# Shaping a minibinder against a PIN family toxin

The target is a putative PIN family toxin from a toxin-antitoxin system of the DPANN group of archaea.

Target sequence: MQKAVLDTNILVSGILYEAGPQAKLLALARLGKFEVFLSVDIISELRSVLLRPKFNLTEREVDSAIKELLKFCKIIVPSEKLNVVKADPDDNAIIEAAVAGRAQFIVSGDKHLLDIKKFRDAKIVNTFEFFKELAEQTGH

The starting binder has 80 residues: DDDDDDDDDVDALIASLSAGPISVESLRRLGKSYSSAQYRRLLRKVRRLIRKNKNDPKKRQRLTILALIIEAKLEKVEAQ

A model of the two together, with the target as the first chain:
């Protein structure tokens, strides 16, 4: 089973835009087609972003959405601090969770993460590339 | 291994959360599986700490996330 860390913007888009490809990705994870890893740092950034005024969400709405995500995601506790992306603690938290969980994939739309391509055993791919990887695992 | 050992872990987690910053050790204890009653006890303590830490936004946010994690785990255990 494929194991992935999704960056904050993938999670935000998946929660907010029900018809979008990121929501489809989260639906596949909810069905057990792959595992999503989260850490407290990733959840913290997700909550902070969702609470921005432009989204017009209450704390209750944000917390309800995060709790639904937590029902099918696995919580990883990172054991090492990394500085792969200088001066970007949120991107480094993504990598830290992937390393600690031994995730095969980091799914991101962020050019800074995508340009790394691979860190240790984790491939850094966009959403389209990850859908392709999931389709290949079912090779039927 | 059993529920009695897990009660000691719950008590240690509560004490750690009350005393200071949320540590890696506290997060690892949360990774264990607990009973519904243990999760409810943890949740009550965490919610009390959230109210007590209104003047520390970073700690309040991390405690809120812990409460959400505990709630999700509690709901999963009660669905079984």
């Amino acid at each position: 089973m494929q194991k992935a860390v999704l960056d904050t913007n993938i999670l935000v888009s998946g929660i907010l835009y029900e018809a979008g490809p990121q929501a489809k990705l989260l639906a596949l994870a909810r069905l057990g087609k792959f595992e999503v890893f989260l850490s407290v740092d990733i959840i913290s950034e997700l909550r902070s972003v969702l609470l921005r005024p432009k989204f017009n969400l209450t704390e209750r709405e944000v917390d309800s959405a995060i709790k639904e995500l937590l029902k099918f995601c696995k919580i990883i506790v990172p054991s090492e601090k990394l500085n792969v992306v200088k001066a970007d603690p949120d991107d480094n938290a993504i990598i830290e969770a992937a390393v600690a969980g031994r995730a095969q994939f980091i799914v991101s739309g962020d050019k800074h993460l995508l340009d790394i391509k691979k860190f240790r055993d984790a491939k850094i791919v966009n959403t389209f590339e990850f859908f392709k990887e999931l389709a290949e695992q079912t090779g039927h | 291994d059993d529920d009695d050992d897990d009660d000691d872990d719950v008590d240690a987690l509560i004490a750690s959360l009350s005393a200071g910053p949320i540590s890696v050790e506290s997060l690892r204890r949360l990774g264990k599986s607990y009973s519904s009653a243990q999760y409810r006890r943890l949740l009550r303590k965490v919610r009390r700490l959230i109210r007590k830490n209104k003047n520390d936004p970073k700690k309040r946010q991390r405690l809120t996330i812990l409460a959400l994690i505990i709630e999700a785990k509690l709901e999963k255990v009660e669905a079984q």

The site spans target helices and a neighbouring loop. It mixes hydrophobic residues (Val40, Ile43, Ile66, Leu70, Ile75, Val77) with charged ones (Asp41, Arg47, Asp63, Lys67, Lys71).

All structures and binding effects here are computed, not measured. Each mutant is built on and compared with the template, the best design so far. Replacements are always in the binder.

## Ile65 to Asp

Problem: Ile65, in binder helix 4, packs against target Val40, Ile43 and Ser44. What does Asp do here?

Solution: Predicted binding is far weaker. Asp65 still touches target Ile43 and forms a salt bridge with Arg47, but loses the other two contacts. The ion pair probably cannot repay the cost of putting charge against a hydrophobic patch.

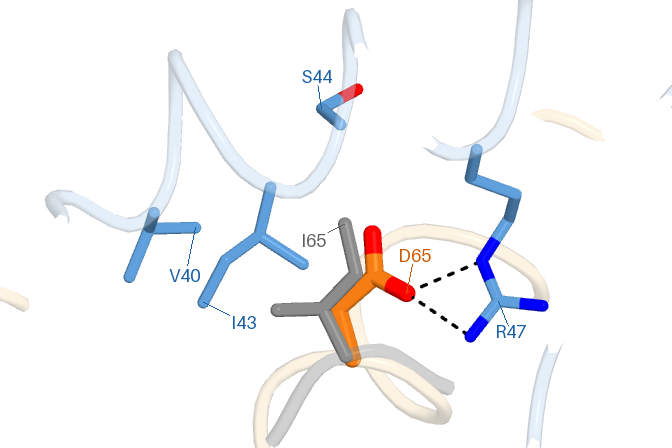
Ile65 to Asp, with the old side chain gray, the new one orange, and target Val40, Ile43, Ser44 and Arg47 blue. Each close-up shows one of several predicted models, with close polar atoms joined by dashes; some don't hold up in repeat predictions, and the text doesn't count them.

## Ile65 to Gln, Leu68 to Thr

Problem: One helical turn from Ile65, Leu68 rests on target Asp63 and Ile66. How do uncharged Gln65 and Thr68 fare?

Solution: The mutant is a far poorer predicted binder, with no reliable placement on the target. Lost hydrophobic packing is a likely cause, though the two replacements cannot be separated.

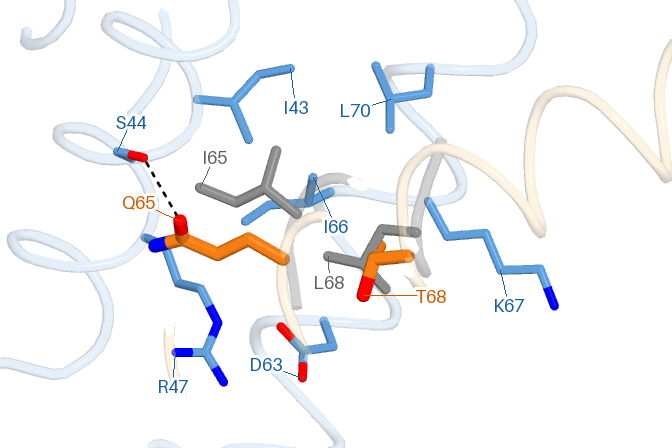
Ile65 to Gln and Leu68 to Thr, with target Ile43, Ser44, Asp63 and Ile66.

## Arg62 to Asp, Glu71 to Asp

Problem: In helix 4, Arg62 pairs with target Asp41, and Glu71 with target Lys67. What if both become Asp?

Solution: Predicted binding is essentially unchanged, and the template stays. Asp71 preserves its salt bridge, while Asp62 only grazes target Val40. The bridge to target Asp41 appears dispensable in this setting.

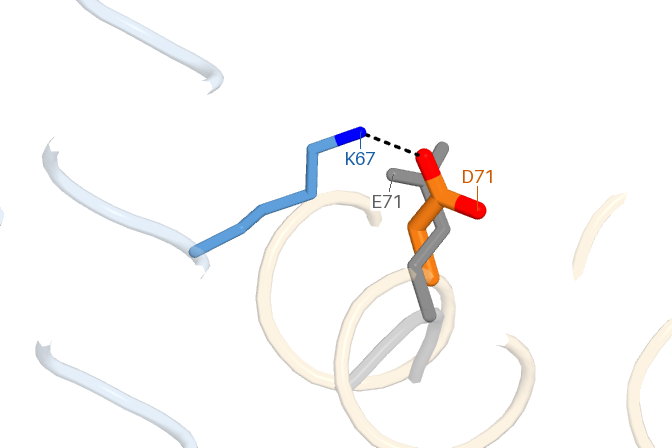
Glu71 to Asp beside target Lys67.

## Gln61 to Ile

Problem: Gln61, in helix 4, hydrogen bonds to target Ser44, including its backbone. What follows from a replacement with Ile?

Solution: The predicted effect is neutral, and Ile is not kept. It merely brushes target Ser44, while binder Val24 gains contact with target Val77. The hydrogen bonds may be worth little, since water can satisfy the same groups.

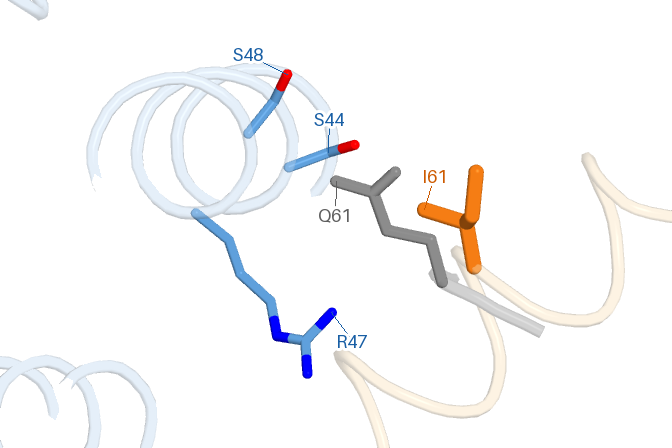
Gln61 to Ile, with target Ser44, Arg47 and Ser48.

## Gln61 to Met, Leu68 to Arg

Problem: Met replaces Gln61 at target Ser44, and Arg replaces Leu68 at target Asp63 and Ile66. How does the site respond?

Solution: The pair is expected to reduce affinity sharply, and no dependable pose emerges. Since position 61 tolerates Ile, suspicion falls on Arg68, despite the acidic target residue nearby.

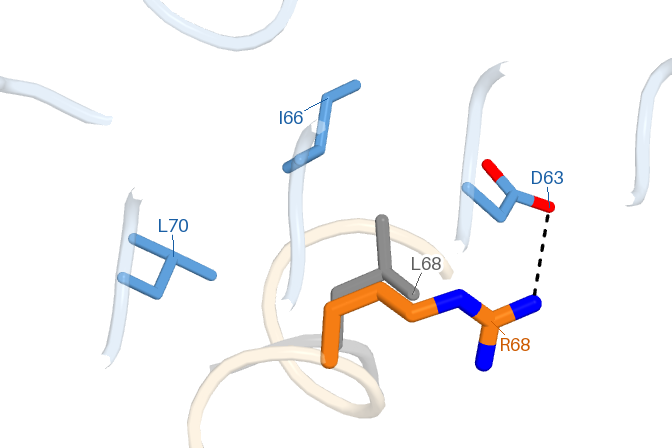
Leu68 to Arg, with target Asp63, Ile66 and Leu70.

## Glu71 to Val, Glu75 to Val

Problem: Both helix 4 glutamates form salt bridges with target Lys67, and Glu75 also reaches target Lys71. What do two valines do?

Solution: Predicted binding is reduced. Val71 hardly reaches target Lys67, and Val75 has no lasting partner. The lost charge pairing may be responsible, as may valine's low helix propensity.

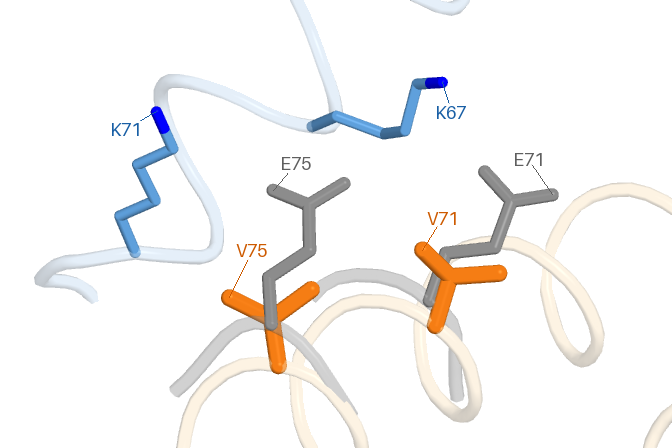
Glu71 to Val and Glu75 to Val, with target Lys67 and Lys71.

## Gln61 to Lys

Problem: What happens when Gln61, the hydrogen bond partner of target Ser44, becomes Lys?

Solution: This is a better predicted binder and becomes the template. Lys61 only skims target Ser44, and binder Ile69 loses contact with target Leu70, so the contacts do not explain the gain.

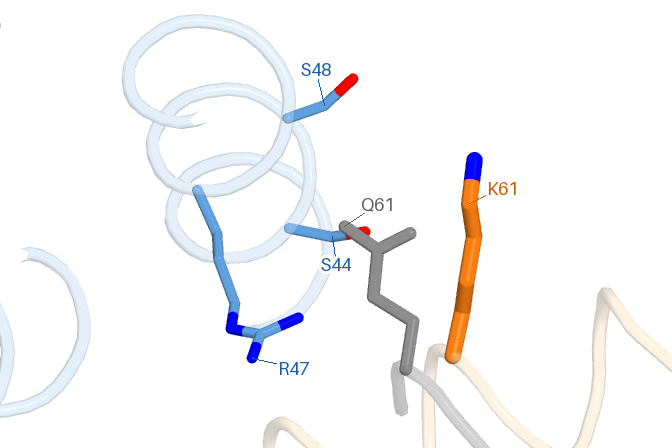
Gln61 to Lys, with target Ser44, Arg47 and Ser48.

## Arg28 to Ser, Lys76 to Pro

Problem: Arg28, in helix 2, lies against target Val77, while Lys76, in helix 4, grazes target Lys71. How do Ser28 and Pro76 compare?

Solution: The predicted effect is negative. Neither new residue holds a target contact. Ser may be too short to reach the loop, and Pro may disturb its helix, but neither is tested alone.

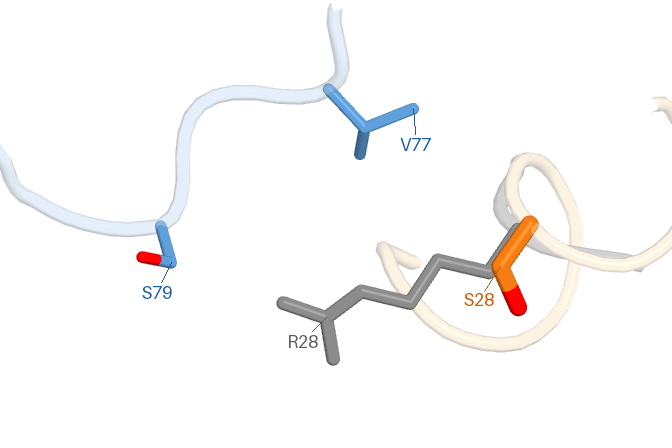
Arg28 to Ser, with target Val77 and Ser79.

## Leu68 to Tyr

Problem: In this template, Leu68 contacts target Asp63, Ile66 and Lys67. What does an aromatic Tyr change?

Solution: Predicted binding is greatly reduced, and the binder cannot be placed with confidence. The space against this target helix probably suits leucine but not a larger, rigid ring.

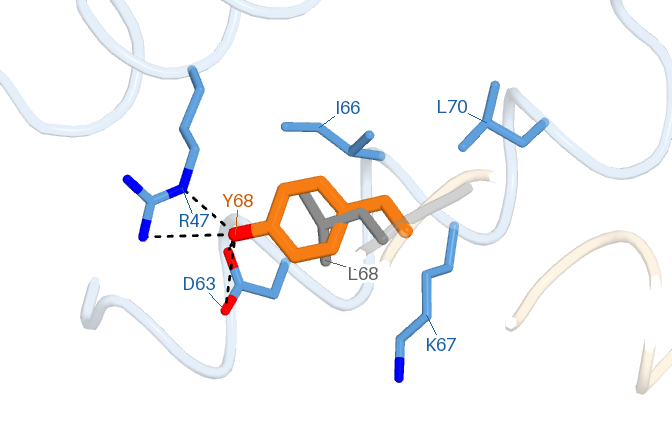
Leu68 to Tyr, with target Asp63, Ile66, Lys67 and Leu70.

## Arg62 to Phe

Problem: Arg62 now touches target Val40 as well as pairing with Asp41. How does Phe perform?

Solution: Predicted binding is weaker. Phe62 keeps the Val40 contact without the bridge, while binder Leu27 loses target Val40 and binder Ile65 loses target Arg47. The earlier Asp62 mutant sheds the bridge harmlessly, so the ring may instead be disturbing neighbouring packing.

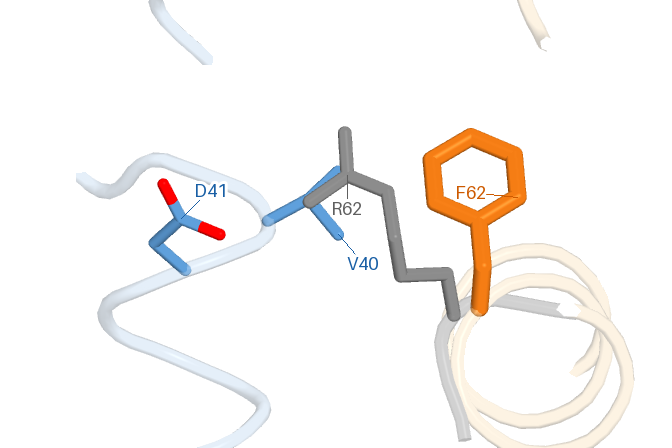
Arg62 to Phe, with target Val40 and Asp41.

## Ile65 to Phe, Leu68 to His

Problem: Ile65 contacts target Val40, Ile43, Ser44 and Arg47, and Leu68 contacts target Asp63, Ile66 and Lys67. What comes of Phe65 with His68?

Solution: The predicted effect is strongly negative, leaving no trustworthy pose. Two rings probably fit poorly where branched aliphatic chains sit, though each one's share is unknown.

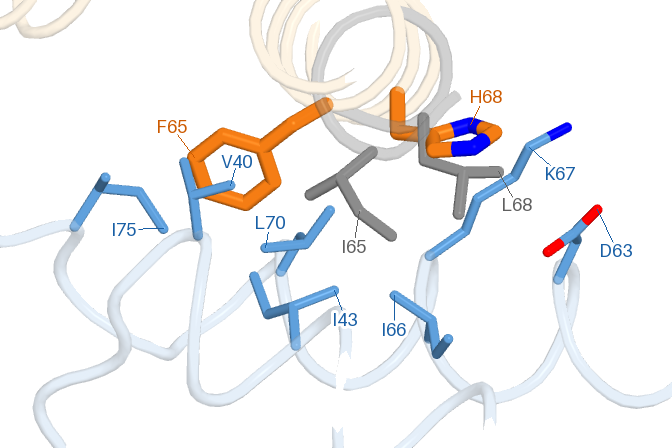
Ile65 to Phe and Leu68 to His, with target Val40, Ile43, Asp63, Ile66 and Lys67.

## Glu75 to Leu

Problem: Glu75 forms a salt bridge with target Lys67. What if it becomes Leu?

Solution: Predicted binding stays about level, and the template is retained. Leu75 makes no persistent target contact. Binder Glu71 may suffice for the lysine, suggesting that the double valine mutant suffers from more than losing Glu75.

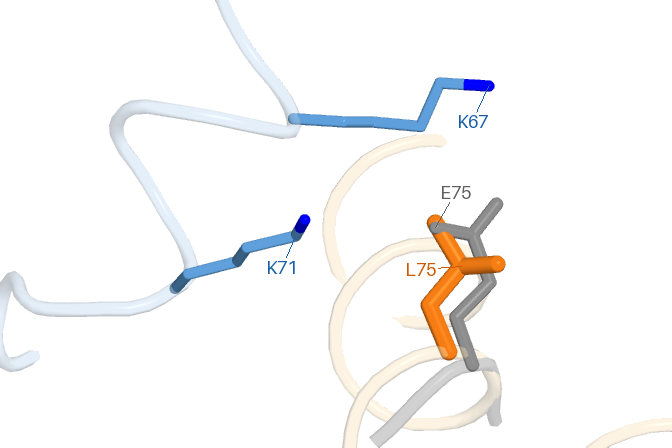
Glu75 to Leu, with target Lys67 and Lys71.

## Val24 to Ala, Ile65 to Leu

Problem: Val24, in helix 2, meets target Val77 and Ser79, while Ile65 covers target Val40, Ile43, Ser44 and Arg47. How do Ala24 and Leu65 fare?

Solution: The mutant is a much poorer predicted binder. Ala24 scarcely reaches target Val77, Leu65 retains only target Ile43 and Ser44, and binder Arg62 loses target Val40. Either replacement could be responsible, but size and shape seem to matter beyond hydrophobicity.

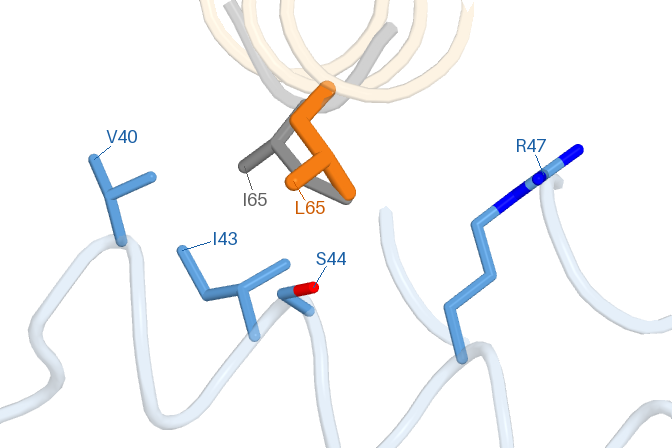
Ile65 to Leu, with target Val40, Ile43, Ser44 and Arg47.

## Gly31 to Gln, Lys76 to Ile

Problem: Gly31, in helix 2, has no regular target contact, and Lys76 just brushes target Lys71. What do Gln31 and Ile76 do?

Solution: Together they are expected to enhance affinity, and both enter the template. Gln31 hydrogen bonds to the backbone of target Ile75 and lies against target Val77. Binder Ile76 and Glu75 pack against target Lys71, and binder Ile69 regains target Leu70. The broader interface plausibly outweighs a new approach of Glu75 to the like-charged target Glu68, though neither replacement can be credited alone.

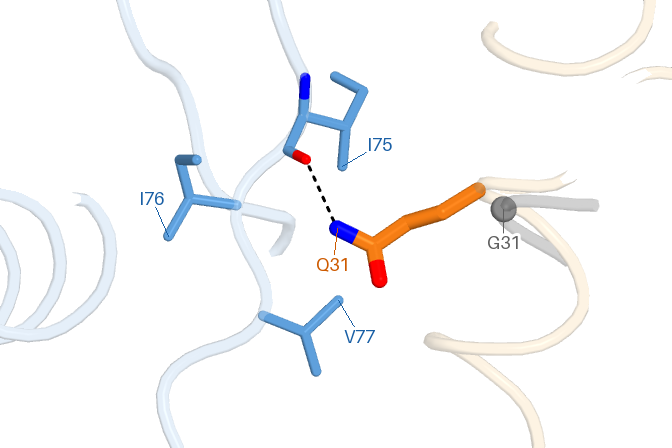
Gly31 to Gln, with target Ile75, Ile76 and Val77.

## Ser18 to Ala, Glu78 to Leu

Problem: Neither Ser18, in helix 1, nor Glu78, in helix 4, consistently touches the target. What is the effect of Ala18 and Leu78?

Solution: Predicted binding is about the same, and neither is kept. Both remain off the interface, which probably explains the result, although binder Val24 loses contact with target Val77.

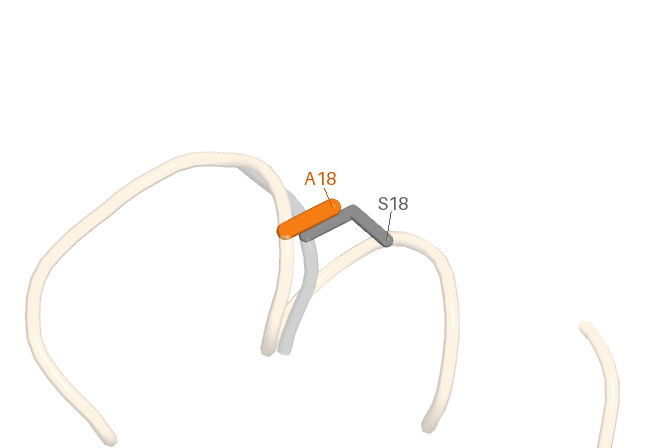
Ser18 to Ala, with no target residue close enough to draw.

## Leu68 to Glu, Ile69 to Lys

Problem: Leu68 now rests on target Asp63 and Lys67, and its neighbour Ile69 on target Ile43, Leu70 and Ile75. What if they become Glu and Lys?

Solution: Predicted binding is much weaker, with no well-defined complex. The likely cost is burying charge, with Glu near an acidic target residue and Lys facing hydrophobic ones.

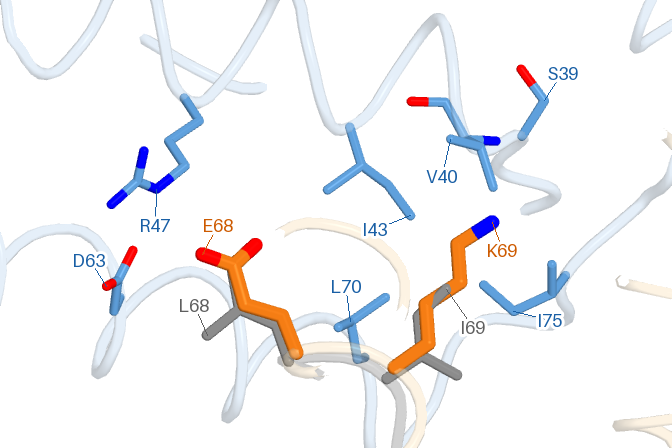
Leu68 to Glu and Ile69 to Lys laid onto the template's pose, with target Ile43, Asp63, Leu70 and Ile75.

## Ile69 to Asn

Problem: How does Asn compare with Ile69 against target Ile43, Leu70 and Ile75?

Solution: It is expected to reduce affinity. Asn69 keeps only target Ile75, and binder Val24, Leu27 and Arg28 also lose packing. A polar amide seems ill suited to this greasy patch, and the disturbance may spread to helix 2.

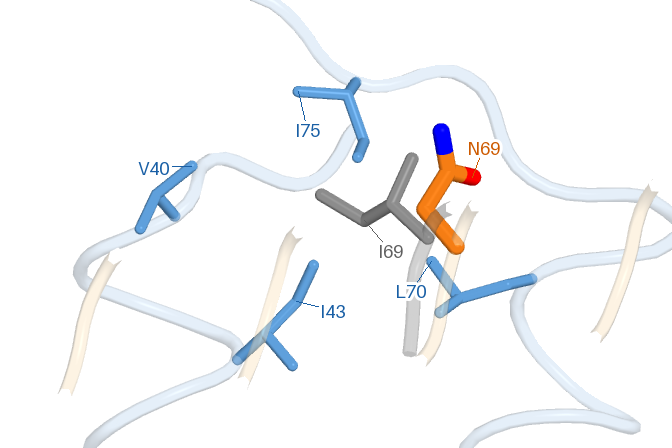
Ile69 to Asn, with target Val40, Ile43, Leu70 and Ile75.

## Lys61 to Met, Leu68 to Lys

Problem: Lys61 lightly touches target Ser44, and Leu68 sits against target Asp63 and Lys67. What results from Met61 and Lys68?

Solution: Predicted binding falls steeply. Met61 still skims target Ser44, and Lys68 forms a salt bridge with target Asp63. However, binder Glu71 loses its bridge to target Lys67, and binder Ile65 loses target Arg47. Losing leucine is the likelier cause, although giving up Lys61 may contribute.

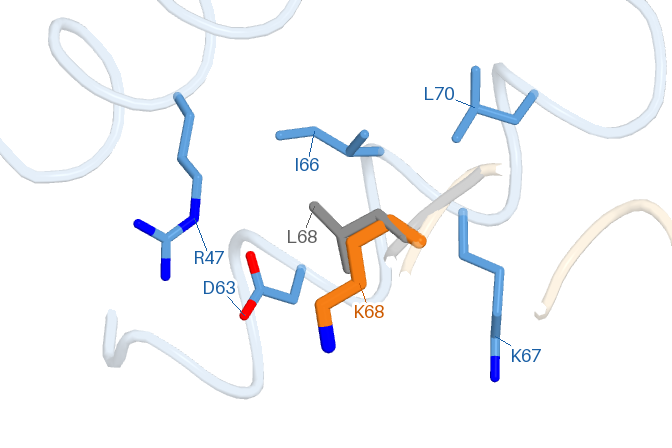
Leu68 to Lys, with target Arg47, Asp63, Ile66 and Lys67.

## What this target wants

The best design carries Gly31 to Gln, Gln61 to Lys and Lys76 to Ile. It is a far better predicted binder than the start, with a confidently modelled interface.

Final sequence: DDDDDDDDDVDALIASLSAGPISVESLRRLQKSYSSAQYRRLLRKVRRLIRKNKNDPKKRKRLTILALIIEAKLEIVEAQ

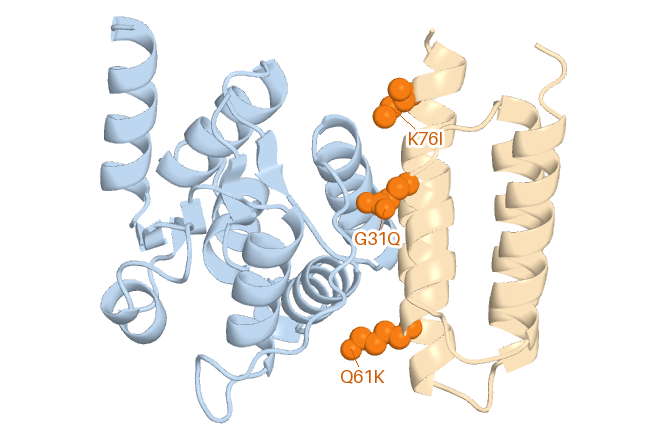
The final complex, with the target pale blue, the binder pale orange and side chains that differ from the start as orange spheres.

The predictions favor an aliphatic core on binder helix 4: Ile65 against target Val40 and Ile43, Leu68 against target Asp63 and Lys67, and Ile69 against target Ile43, Leu70 and Ile75. Every mutant altering this core is a poorer predicted binder, even those gaining a salt bridge.

Around the core, they favor an acidic residue at binder position 71 for target Lys67, and Lys at 61 for unclear reasons. Binder Val24, Leu27 and Arg28 cover the target loop around Val77. Gln31 and Ile76, favored as a pair, add a backbone hydrogen bond and packing against target Lys71. The salt bridges from binder positions 62 and 75 look more negotiable.

The predictions argue against charged, polar or aromatic replacements in the core and against Phe at 62. More tentatively, they discourage shortening the helix 2 contact residues, removing both acids at 71 and 75, or placing proline in helix 4.